Side-chain edits in an antibody against a Roseiflexus DNA polymerase beta domain protein

The target, a region of this protein, had the sequence: MKWPDAQTVERALREWAQALAEQHSSVVRVGYIGSYARGDWGVGSDVDVVLIIAQSDLPFEQRAAAWDTTSLPVPVDLLVYTLDEWQNLPRDSRFAQVVEREARWVWER

The starting antibody Fv had these heavy-chain and light-chain sequences: VH: QVQLQQPGAELVKPGASVKLSCKASGYTSTESYMNWVKQRPGQGLEWIGNILTSGGYTHYNEKFKNKATLTVDTSSSTAYMQLSSLTSDDSAVYYCANSIYNNYYWGQGTLVTVSA VL: DIVMTQAAPSVPVTPGESVSISCRSSKSLDHPDDLTLLYWFLQRPGQSPQLLIYRVSDRASGVPDRFSGSGSGTAFTLRISRVEAEDVGVYYCLQQMHSPKTFGAGTKLELK

Predicted structure:
Amino acid sequence: MKWPDAQTVERALREWAQALAEQHSSVVRVGYIGSYARGDWGVGSDVDVVLIIAQSDLPFEQRAAAWDTTSLPVPVDLLVYTLDEWQNLPRDSRFAQVVEREARWVWER
Amino acid sequence: QVQLQQPGAELVKPGASVKLSCKASGYTSTESYMNWVKQRPGQGLEWIGNILTSGGYTHYNEKFKNKATLTVDTSSSTAYMQLSSLTSDDSAVYYCANSIYNNYYWGQGTLVTVSA
Amino acid sequence: DIVMTQAAPSVPVTPGESVSISCRSSKSLDHPDDLTLLYWFLQRPGQSPQLLIYRVSDRASGVPDRFSGSGSGTAFTLRISRVEAEDVGVYYCLQQMHSPKTFGAGTKLELK
């Protein structure tokens, strides 16, 4: 059984992000991190997607469920940040360091 | 370094509208908010609303959504706030302010005076 | 709306003293990842506000280390050690966790 390669996943993400941003003016930026971004993905890998939006009234932990990722060819771990949060992310946090090192941005407003 | 330039004063008549400008310079390409803040003489600060610098998304304090309209001209890096149906209660200093890169930059404010 | 309360409208101080200015929110401002968007500004007489502290405790660039911020939940403090004459003005807290964004009413620091 063949698992989707990095080029297939990135193409799907670019198309998904473009469609998302056309339908939602609040979408600011879309990218991904993790094994697909590093190039060390394998069978069963998910894609770790970072979605930055203008505003949310939801707690951080509940935001991912509001966004439909079912068109993407692999399982998705979605992290949803507001622009205010993103611009104030502590630079020495583990997550900020991962983003700086490996994030691939597929759509920006 | 981001700098926000606002005209110093506007004198307007009751019932009229005014369009306040806020020109950004030293701006990077990153998306941010332009916020607008009201301060009556000798009083505190009140958030009016903000707009993404791309101009696509606005968010208003409910108190001001029928008073203020926010727009942006991306080609000139200028944000605008139009205040409508002016009354003496609208006499105040209006600041634009931009939160970006762990900073918060303020314009010098525009004094709006509503007088017959 | 989140109400931000600065209980003291003014604080008299002698240069060289240390002072604390408090700010209390009507709702918790806690966030995972230390992303509590709580700010302190100084507005000197005749000037626009100037950022001192962001994210509860981080000093903005160029702000002297005698300014420090602390707090969590609903209670936040700005501490000014060894107050100088140029520190006079009105100090505002701001929360950006919830809409609308709200300021405290301000605390005026005055020389005795």

Residues are numbered sequentially along each chain. On the target, the site ran from Ser25, Ser26, Val28, Ala54 and Gln55, which faced the heavy chain, across the helical residues Leu83, Asp84, Glu85, Gln87 and Asn88, to Phe60, Tyr81, Leu89 and Pro90, which faced the light chain. All structures and outcomes here are model predictions, untested by experiment. Each variant was built on the best design so far, called the reference, and its edits were kept only if it ranked higher.

The first variant, with isoleucine in place of heavy-chain Met34, ranked level with the reference. Neither side chain made lasting contact with the target, so this exchange of hydrophobic residues probably mattered little to the interface.

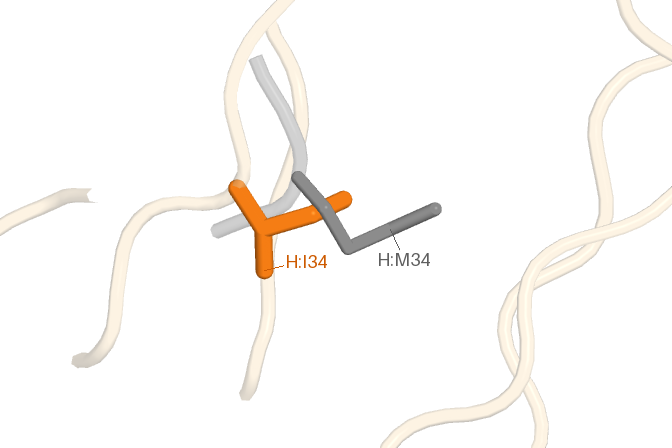
Isoleucine (orange) in place of heavy-chain Met34 (gray), with no target residue, blue in other close-ups, near enough to be drawn. Dashes in these pictures mark polar contacts in a single prediction; the text counts only contacts that most of the models share.

Asparagine in place of heavy-chain Ser99, in CDR-H3, left the modelled interaction essentially unchanged. Serine had only grazed target Gln87 and Asn88, whereas asparagine hydrogen-bonded to Asn88. However, heavy-chain Tyr33 lost its packing with Asp84, and light-chain Leu35 with Glu85 and Asn88, which may have cancelled the gain.

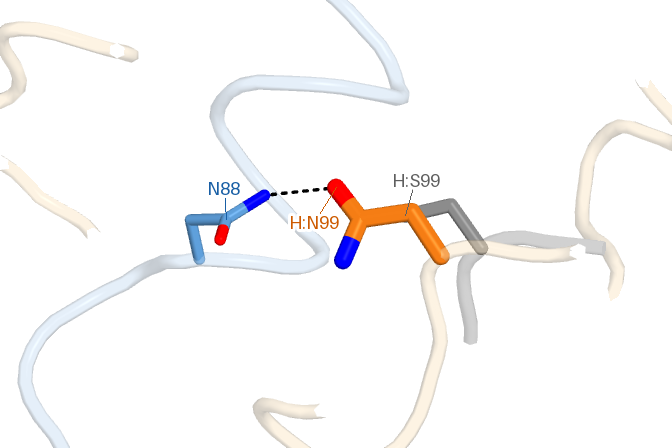
Asparagine in place of heavy-chain Ser99, with target Asn88.

With glutamate in place of heavy-chain Tyr57, in CDR-H2, the modelled interaction got weaker. The tyrosine had rested against target Ser25, Ser26, Ala54 and Gln55, while glutamate only brushed the serines. Packing with Asp84 and Asn88 was also lost elsewhere. A flexible, charged side chain was apparently a poor substitute for a broad ring on this uncharged patch.

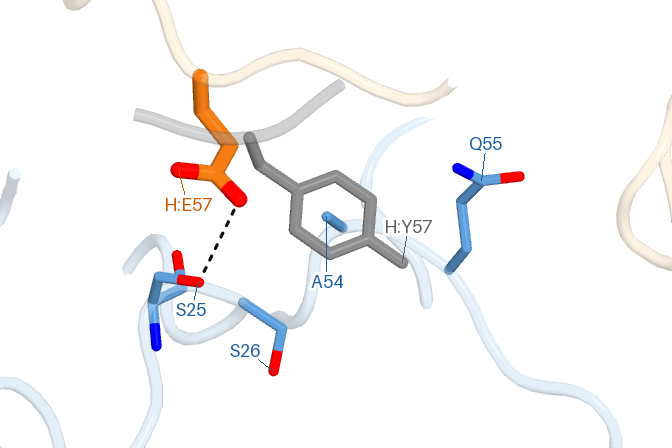
Glutamate in place of heavy-chain Tyr57, with target Ser25, Ser26, Ala54 and Gln55.

Proline in place of light-chain Leu35, in CDR-L1, scored far below the reference. Leucine had nestled among target Tyr81, Glu85, Asn88, Leu89 and Pro90, and without it the complex could not be modelled reliably. Proline has less reach and restricts the backbone, either of which could have spoiled the fit.

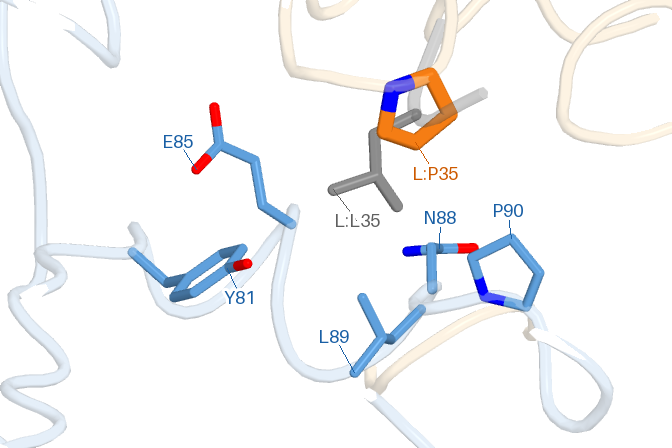
Proline in place of light-chain Leu35, laid onto the reference pose, with target Tyr81, Glu85, Asn88, Leu89 and Pro90.

A variant with isoleucine in place of heavy-chain Ser99 ranked lower. It made a backbone hydrogen bond to target Gln87, but light-chain Leu35 lost its packing with Asn88. A bulky, wholly nonpolar side chain may have been awkward beside these two amides.

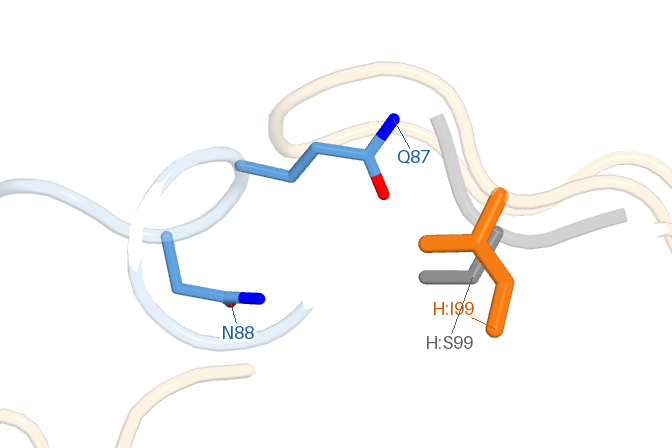
Isoleucine in place of heavy-chain Ser99, with target Gln87 and Asn88.

Aspartate in place of light-chain His31 made the modelled interaction much weaker. Histidine had both touched and hydrogen-bonded to target Glu85, and the variant's placement was uncertain. The likely cause was the replacement of a hydrogen-bond donor by a negative charge facing another negative charge.

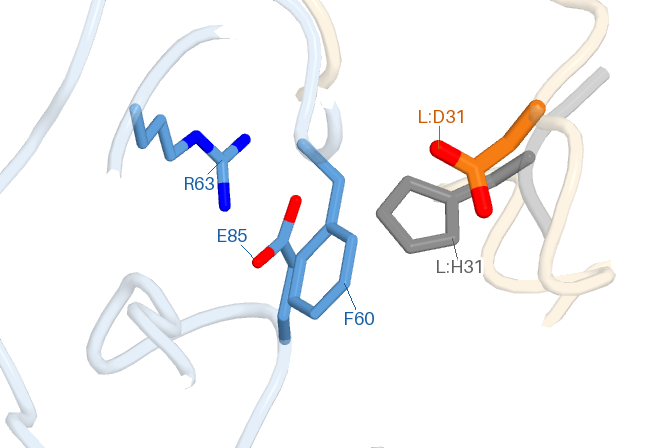
Aspartate in place of light-chain His31, with target Phe60, Arg63 and Glu85.

Threonine in place of heavy-chain Tyr57 scored below the reference. Only a glancing contact with target Ser25 remained from the ring's footprint, and packing with Asp84 and Asn88 was again lost elsewhere. Threonine kept a hydroxyl but seemed too short to cover the patch.

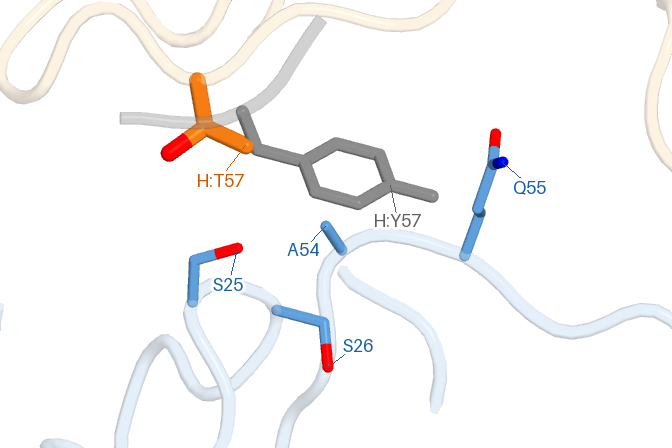
Threonine in place of heavy-chain Tyr57, with target Ser25, Ser26, Ala54 and Gln55.

With phenylalanine in place of heavy-chain Leu52, the design ranked lower. Leucine had lain against target Ala54, whereas the ring met Val28 and Leu83 instead. These were reasonable hydrophobic partners, so the contacts alone did not explain the decline, although leucine may have fitted the space better.

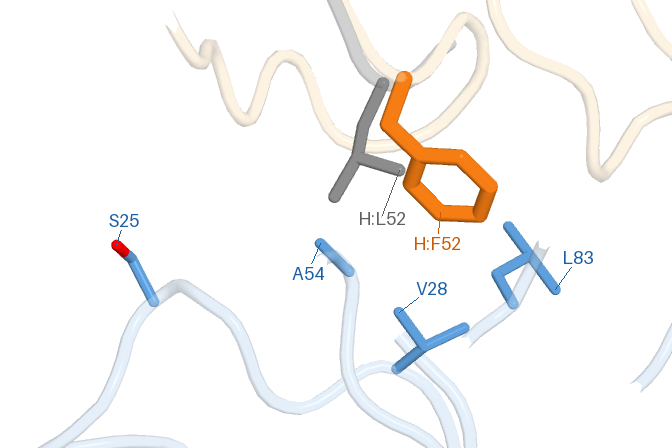
Phenylalanine in place of heavy-chain Leu52, with target Ser25, Val28, Ala54 and Leu83.

The next variant combined proline in place of heavy-chain Tyr57 with glutamine in place of light-chain Leu35, and it ranked far lower. No dependable arrangement of the complex emerged. The ring over target Ala54 and Gln55 and the hydrophobic side chain beside Tyr81 and Leu89 had gone together, so the effects could not be separated.

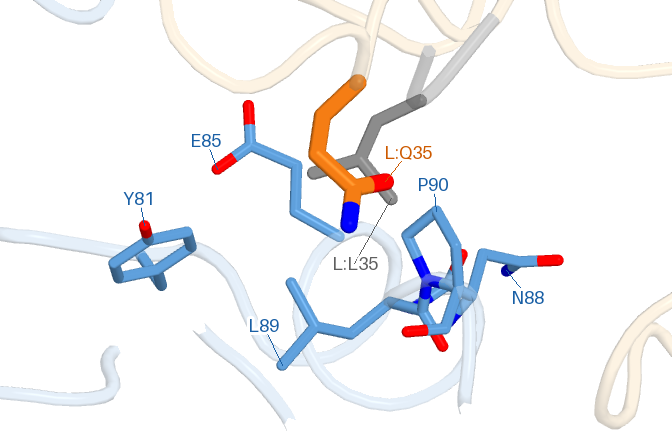
Glutamine in place of light-chain Leu35, with target Tyr81, Glu85, Asn88, Leu89 and Pro90.

Arginine in place of heavy-chain Tyr33, in CDR-H1, greatly weakened the modelled interaction and left the binding geometry in doubt. Tyrosine had hydrogen-bonded to the backbone of target Ala54 while lying against Ala54, Leu83 and Asp84. Arginine might seem a good partner for Asp84, but it probably could not reproduce the ring's combination of flat surface and well-placed hydroxyl.

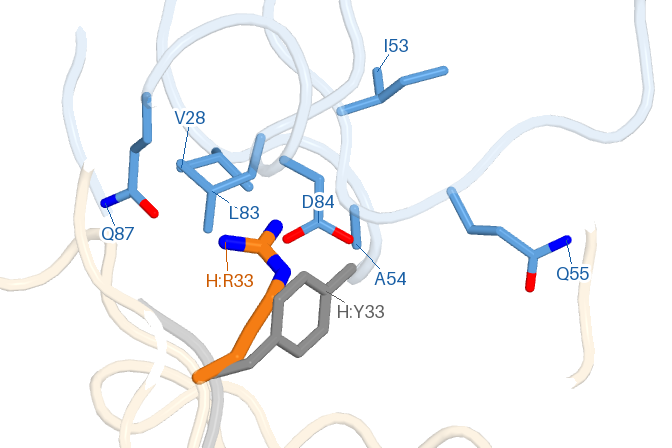
Arginine in place of heavy-chain Tyr33, laid onto the reference pose, with target Val28, Ile53, Ala54, Gln55, Leu83, Asp84 and Gln87.

Leucine in place of light-chain Asp34 scored far below the reference, with no reliable placement on the target. The aspartate had scarcely reached target Pro90, so direct contacts did not account for the drop. It may instead have helped to shape CDR-L1.

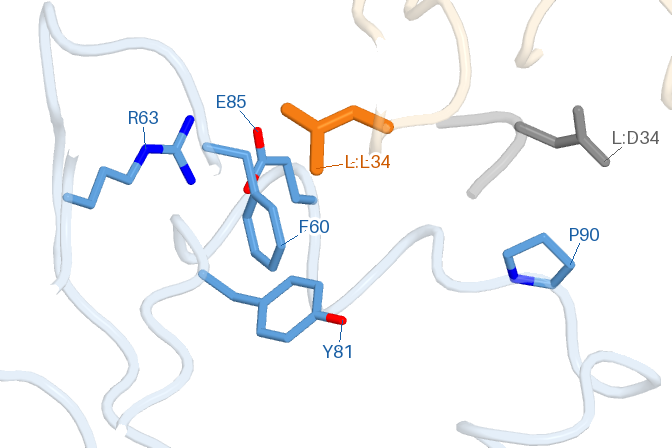
Leucine in place of light-chain Asp34, laid onto the reference pose, with target Phe60, Arg63, Tyr81, Glu85 and Pro90.

With tyrosine in place of light-chain Arg55, in CDR-L2, the modelled interaction got much weaker. Arginine had hydrogen-bonded to the backbone of target Asn88 and lain against Asn88 and Pro90, while the variant could not be positioned with confidence. Arginine's long, flexible donor side chain probably reached that backbone in a way a rigid ring could not.

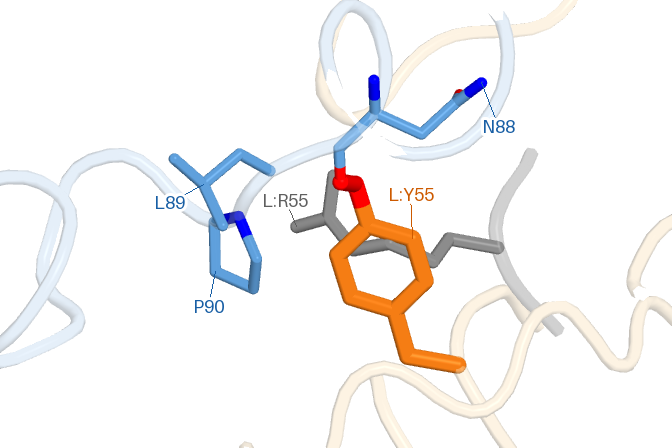
Tyrosine in place of light-chain Arg55, with target Asn88, Leu89 and Pro90.

A variant with asparagine in place of heavy-chain Leu52 ranked far lower and gave no trustworthy model of the complex. A polar amide had replaced the hydrocarbon that met target Ala54. Together with the milder decline for phenylalanine, this suggested a need for a nonpolar side chain of moderate size.

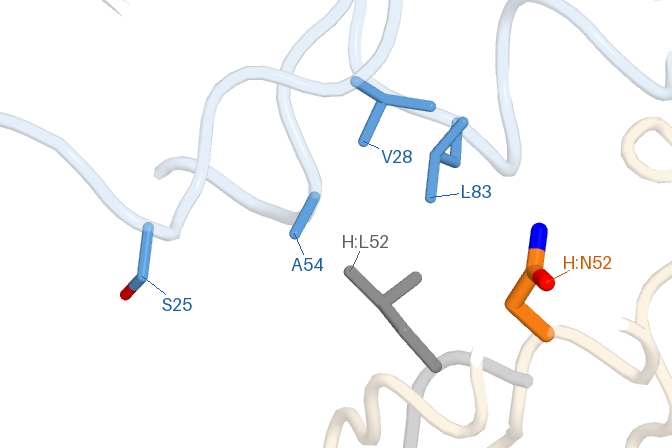
Asparagine in place of heavy-chain Leu52, with target Ser25, Val28, Ala54 and Leu83.

Serine in place of heavy-chain Gly56, in CDR-H2, made the modelled interaction stronger, and this variant became the reference. Glycine had made only a faint contact with target Ser25, whereas serine rested against Arg109. A small polar side chain apparently extended the interface without crowding it.

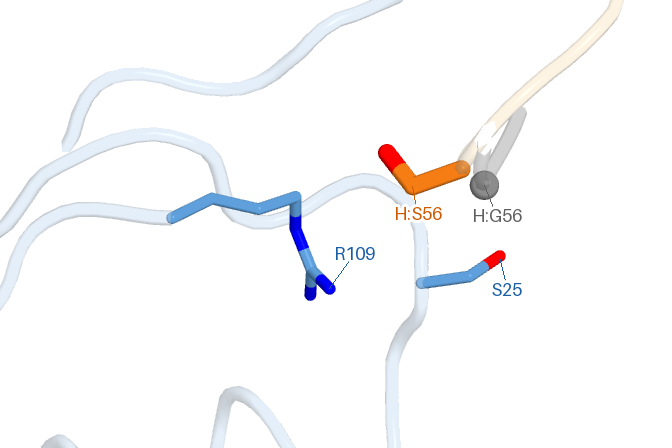
Serine in place of heavy-chain Gly56, with target Ser25 and Arg109.

Tyrosine in place of light-chain Leu37 scored far below the new reference. Leucine had fitted against target Asp84, Glu85 and Asn88, and the variant's position was unresolved. The larger ring may have found no room against this helix.

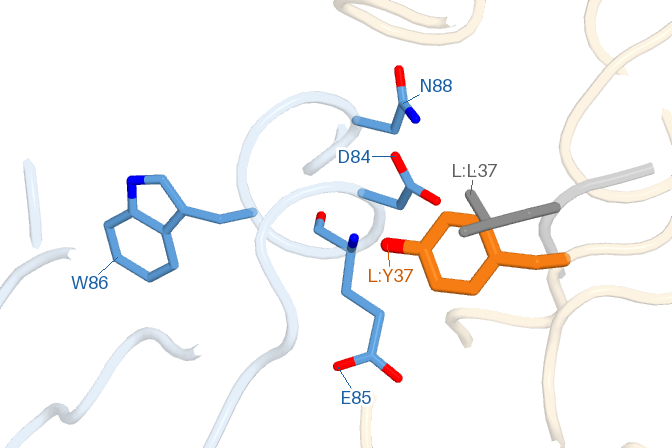
Tyrosine in place of light-chain Leu37, with target Asp84, Glu85, Trp86 and Asn88.

With leucine in place of heavy-chain Tyr57, the design ranked lower. Leucine only skimmed target Ser25 and Ala54, and a hydrogen bond from light-chain Tyr39 to Asn88 disappeared. Charged, polar and aliphatic replacements had now all fallen short, which pointed to the breadth of the tyrosine as its useful property.

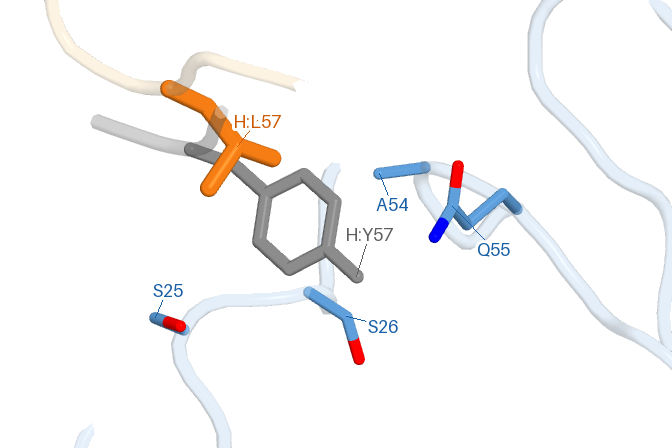
Leucine in place of heavy-chain Tyr57, with target Ser25, Ser26, Ala54 and Gln55.

A variant with threonine in place of heavy-chain Ser99 and leucine in place of light-chain Asp33 scored above the reference, and both edits were carried forward. Threonine, like serine, lay only lightly against target Asp84 and Gln87. Aspartate had hydrogen-bonded to Tyr81, whereas leucine packed against the rings of both Phe60 and Tyr81, although light-chain Leu35 lost its packing with Asn88 and Pro90. Covering aromatic surface was a plausible source of the gain, but neither edit was tried alone.

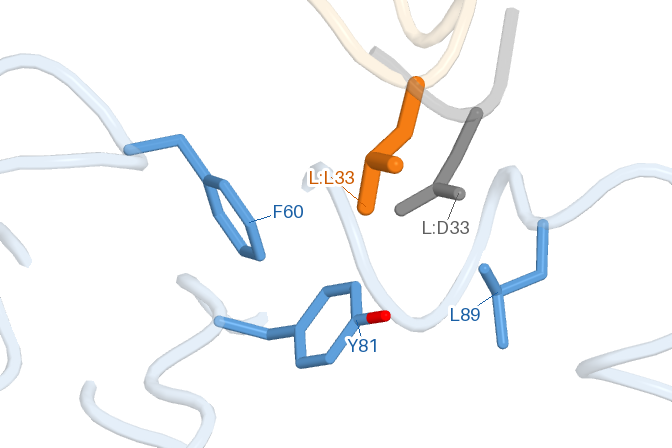
Leucine in place of light-chain Asp33, with target Phe60, Tyr81 and Leu89.

Isoleucine in place of light-chain Leu35 strengthened the modelled interaction and was kept. Leucine had been touching target Tyr81, Glu85 and Leu89, and isoleucine exchanged Tyr81 for Asn88. Elsewhere, heavy-chain Ser56 gained hydrogen bonding with Ser25, and heavy-chain Glu31 met Leu83. Heavy-chain Tyr33 lost its packing with Ala54, light-chain Leu37 its packing with Glu85, and light-chain Tyr39 its hydrogen bond to Asn88. Shifting the branch point while staying aliphatic may have let the whole interface settle more favorably.

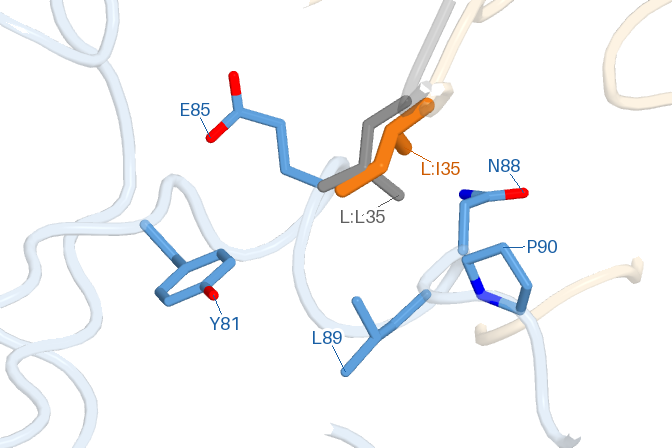
Isoleucine in place of light-chain Leu35, with target Tyr81, Glu85, Asn88, Leu89 and Pro90.

This variant was the best overall, ranking far above the start with a confidently predicted interface. It carried heavy-chain Ser56 and Thr99 and light-chain Leu33 and Ile35.

Its sequences were: VH: QVQLQQPGAELVKPGASVKLSCKASGYTSTESYMNWVKQRPGQGLEWIGNILTSGSYTHYNEKFKNKATLTVDTSSSTAYMQLSSLTSDDSAVYYCANTIYNNYYWGQGTLVTVSA VL: DIVMTQAAPSVPVTPGESVSISCRSSKSLDHPLDITLLYWFLQRPGQSPQLLIYRVSDRASGVPDRFSGSGSGTAFTLRISRVEAEDVGVYYCLQQMHSPKTFGAGTKLELK

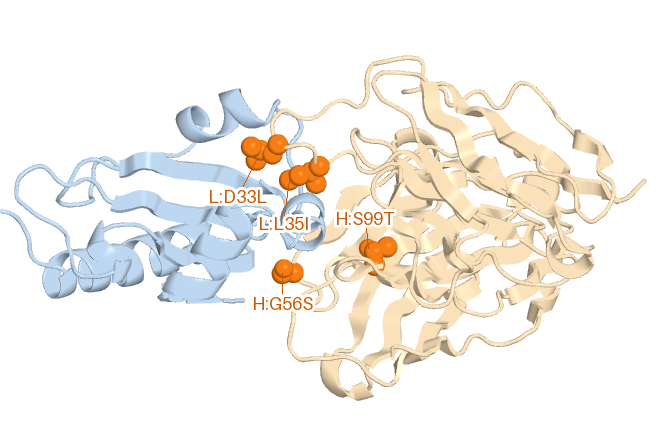
The final complex, with the target in pale blue, the antibody in pale orange and the changed side chains as orange spheres.

On the heavy chain, the predictions favored Tyr33 against target Ala54, Leu83 and Asp84, Tyr57 across Ser25, Ser26, Ala54 and Gln55, a medium-sized aliphatic residue at 52, and a small polar one at 56 beside Ser25 and Arg109. On the light chain, they favored aliphatic side chains at 35 and 37 along the target helix, His31 to hydrogen-bond with Glu85, and Arg55 to reach the Asn88 backbone. Light-chain Leu33 over Phe60 and Tyr81 and heavy-chain Thr99 were supported only as a pair.

The predictions weighed against replacing either tyrosine, against rings at heavy-chain 52 or light-chain 37 and 55, and against a polar amide at heavy-chain 52 or a bulky hydrophobe at heavy-chain 99. They also disfavored an acid facing target Glu85, proline at light-chain 35, and leucine in place of light-chain Asp34, even though that aspartate made almost no contact with the target.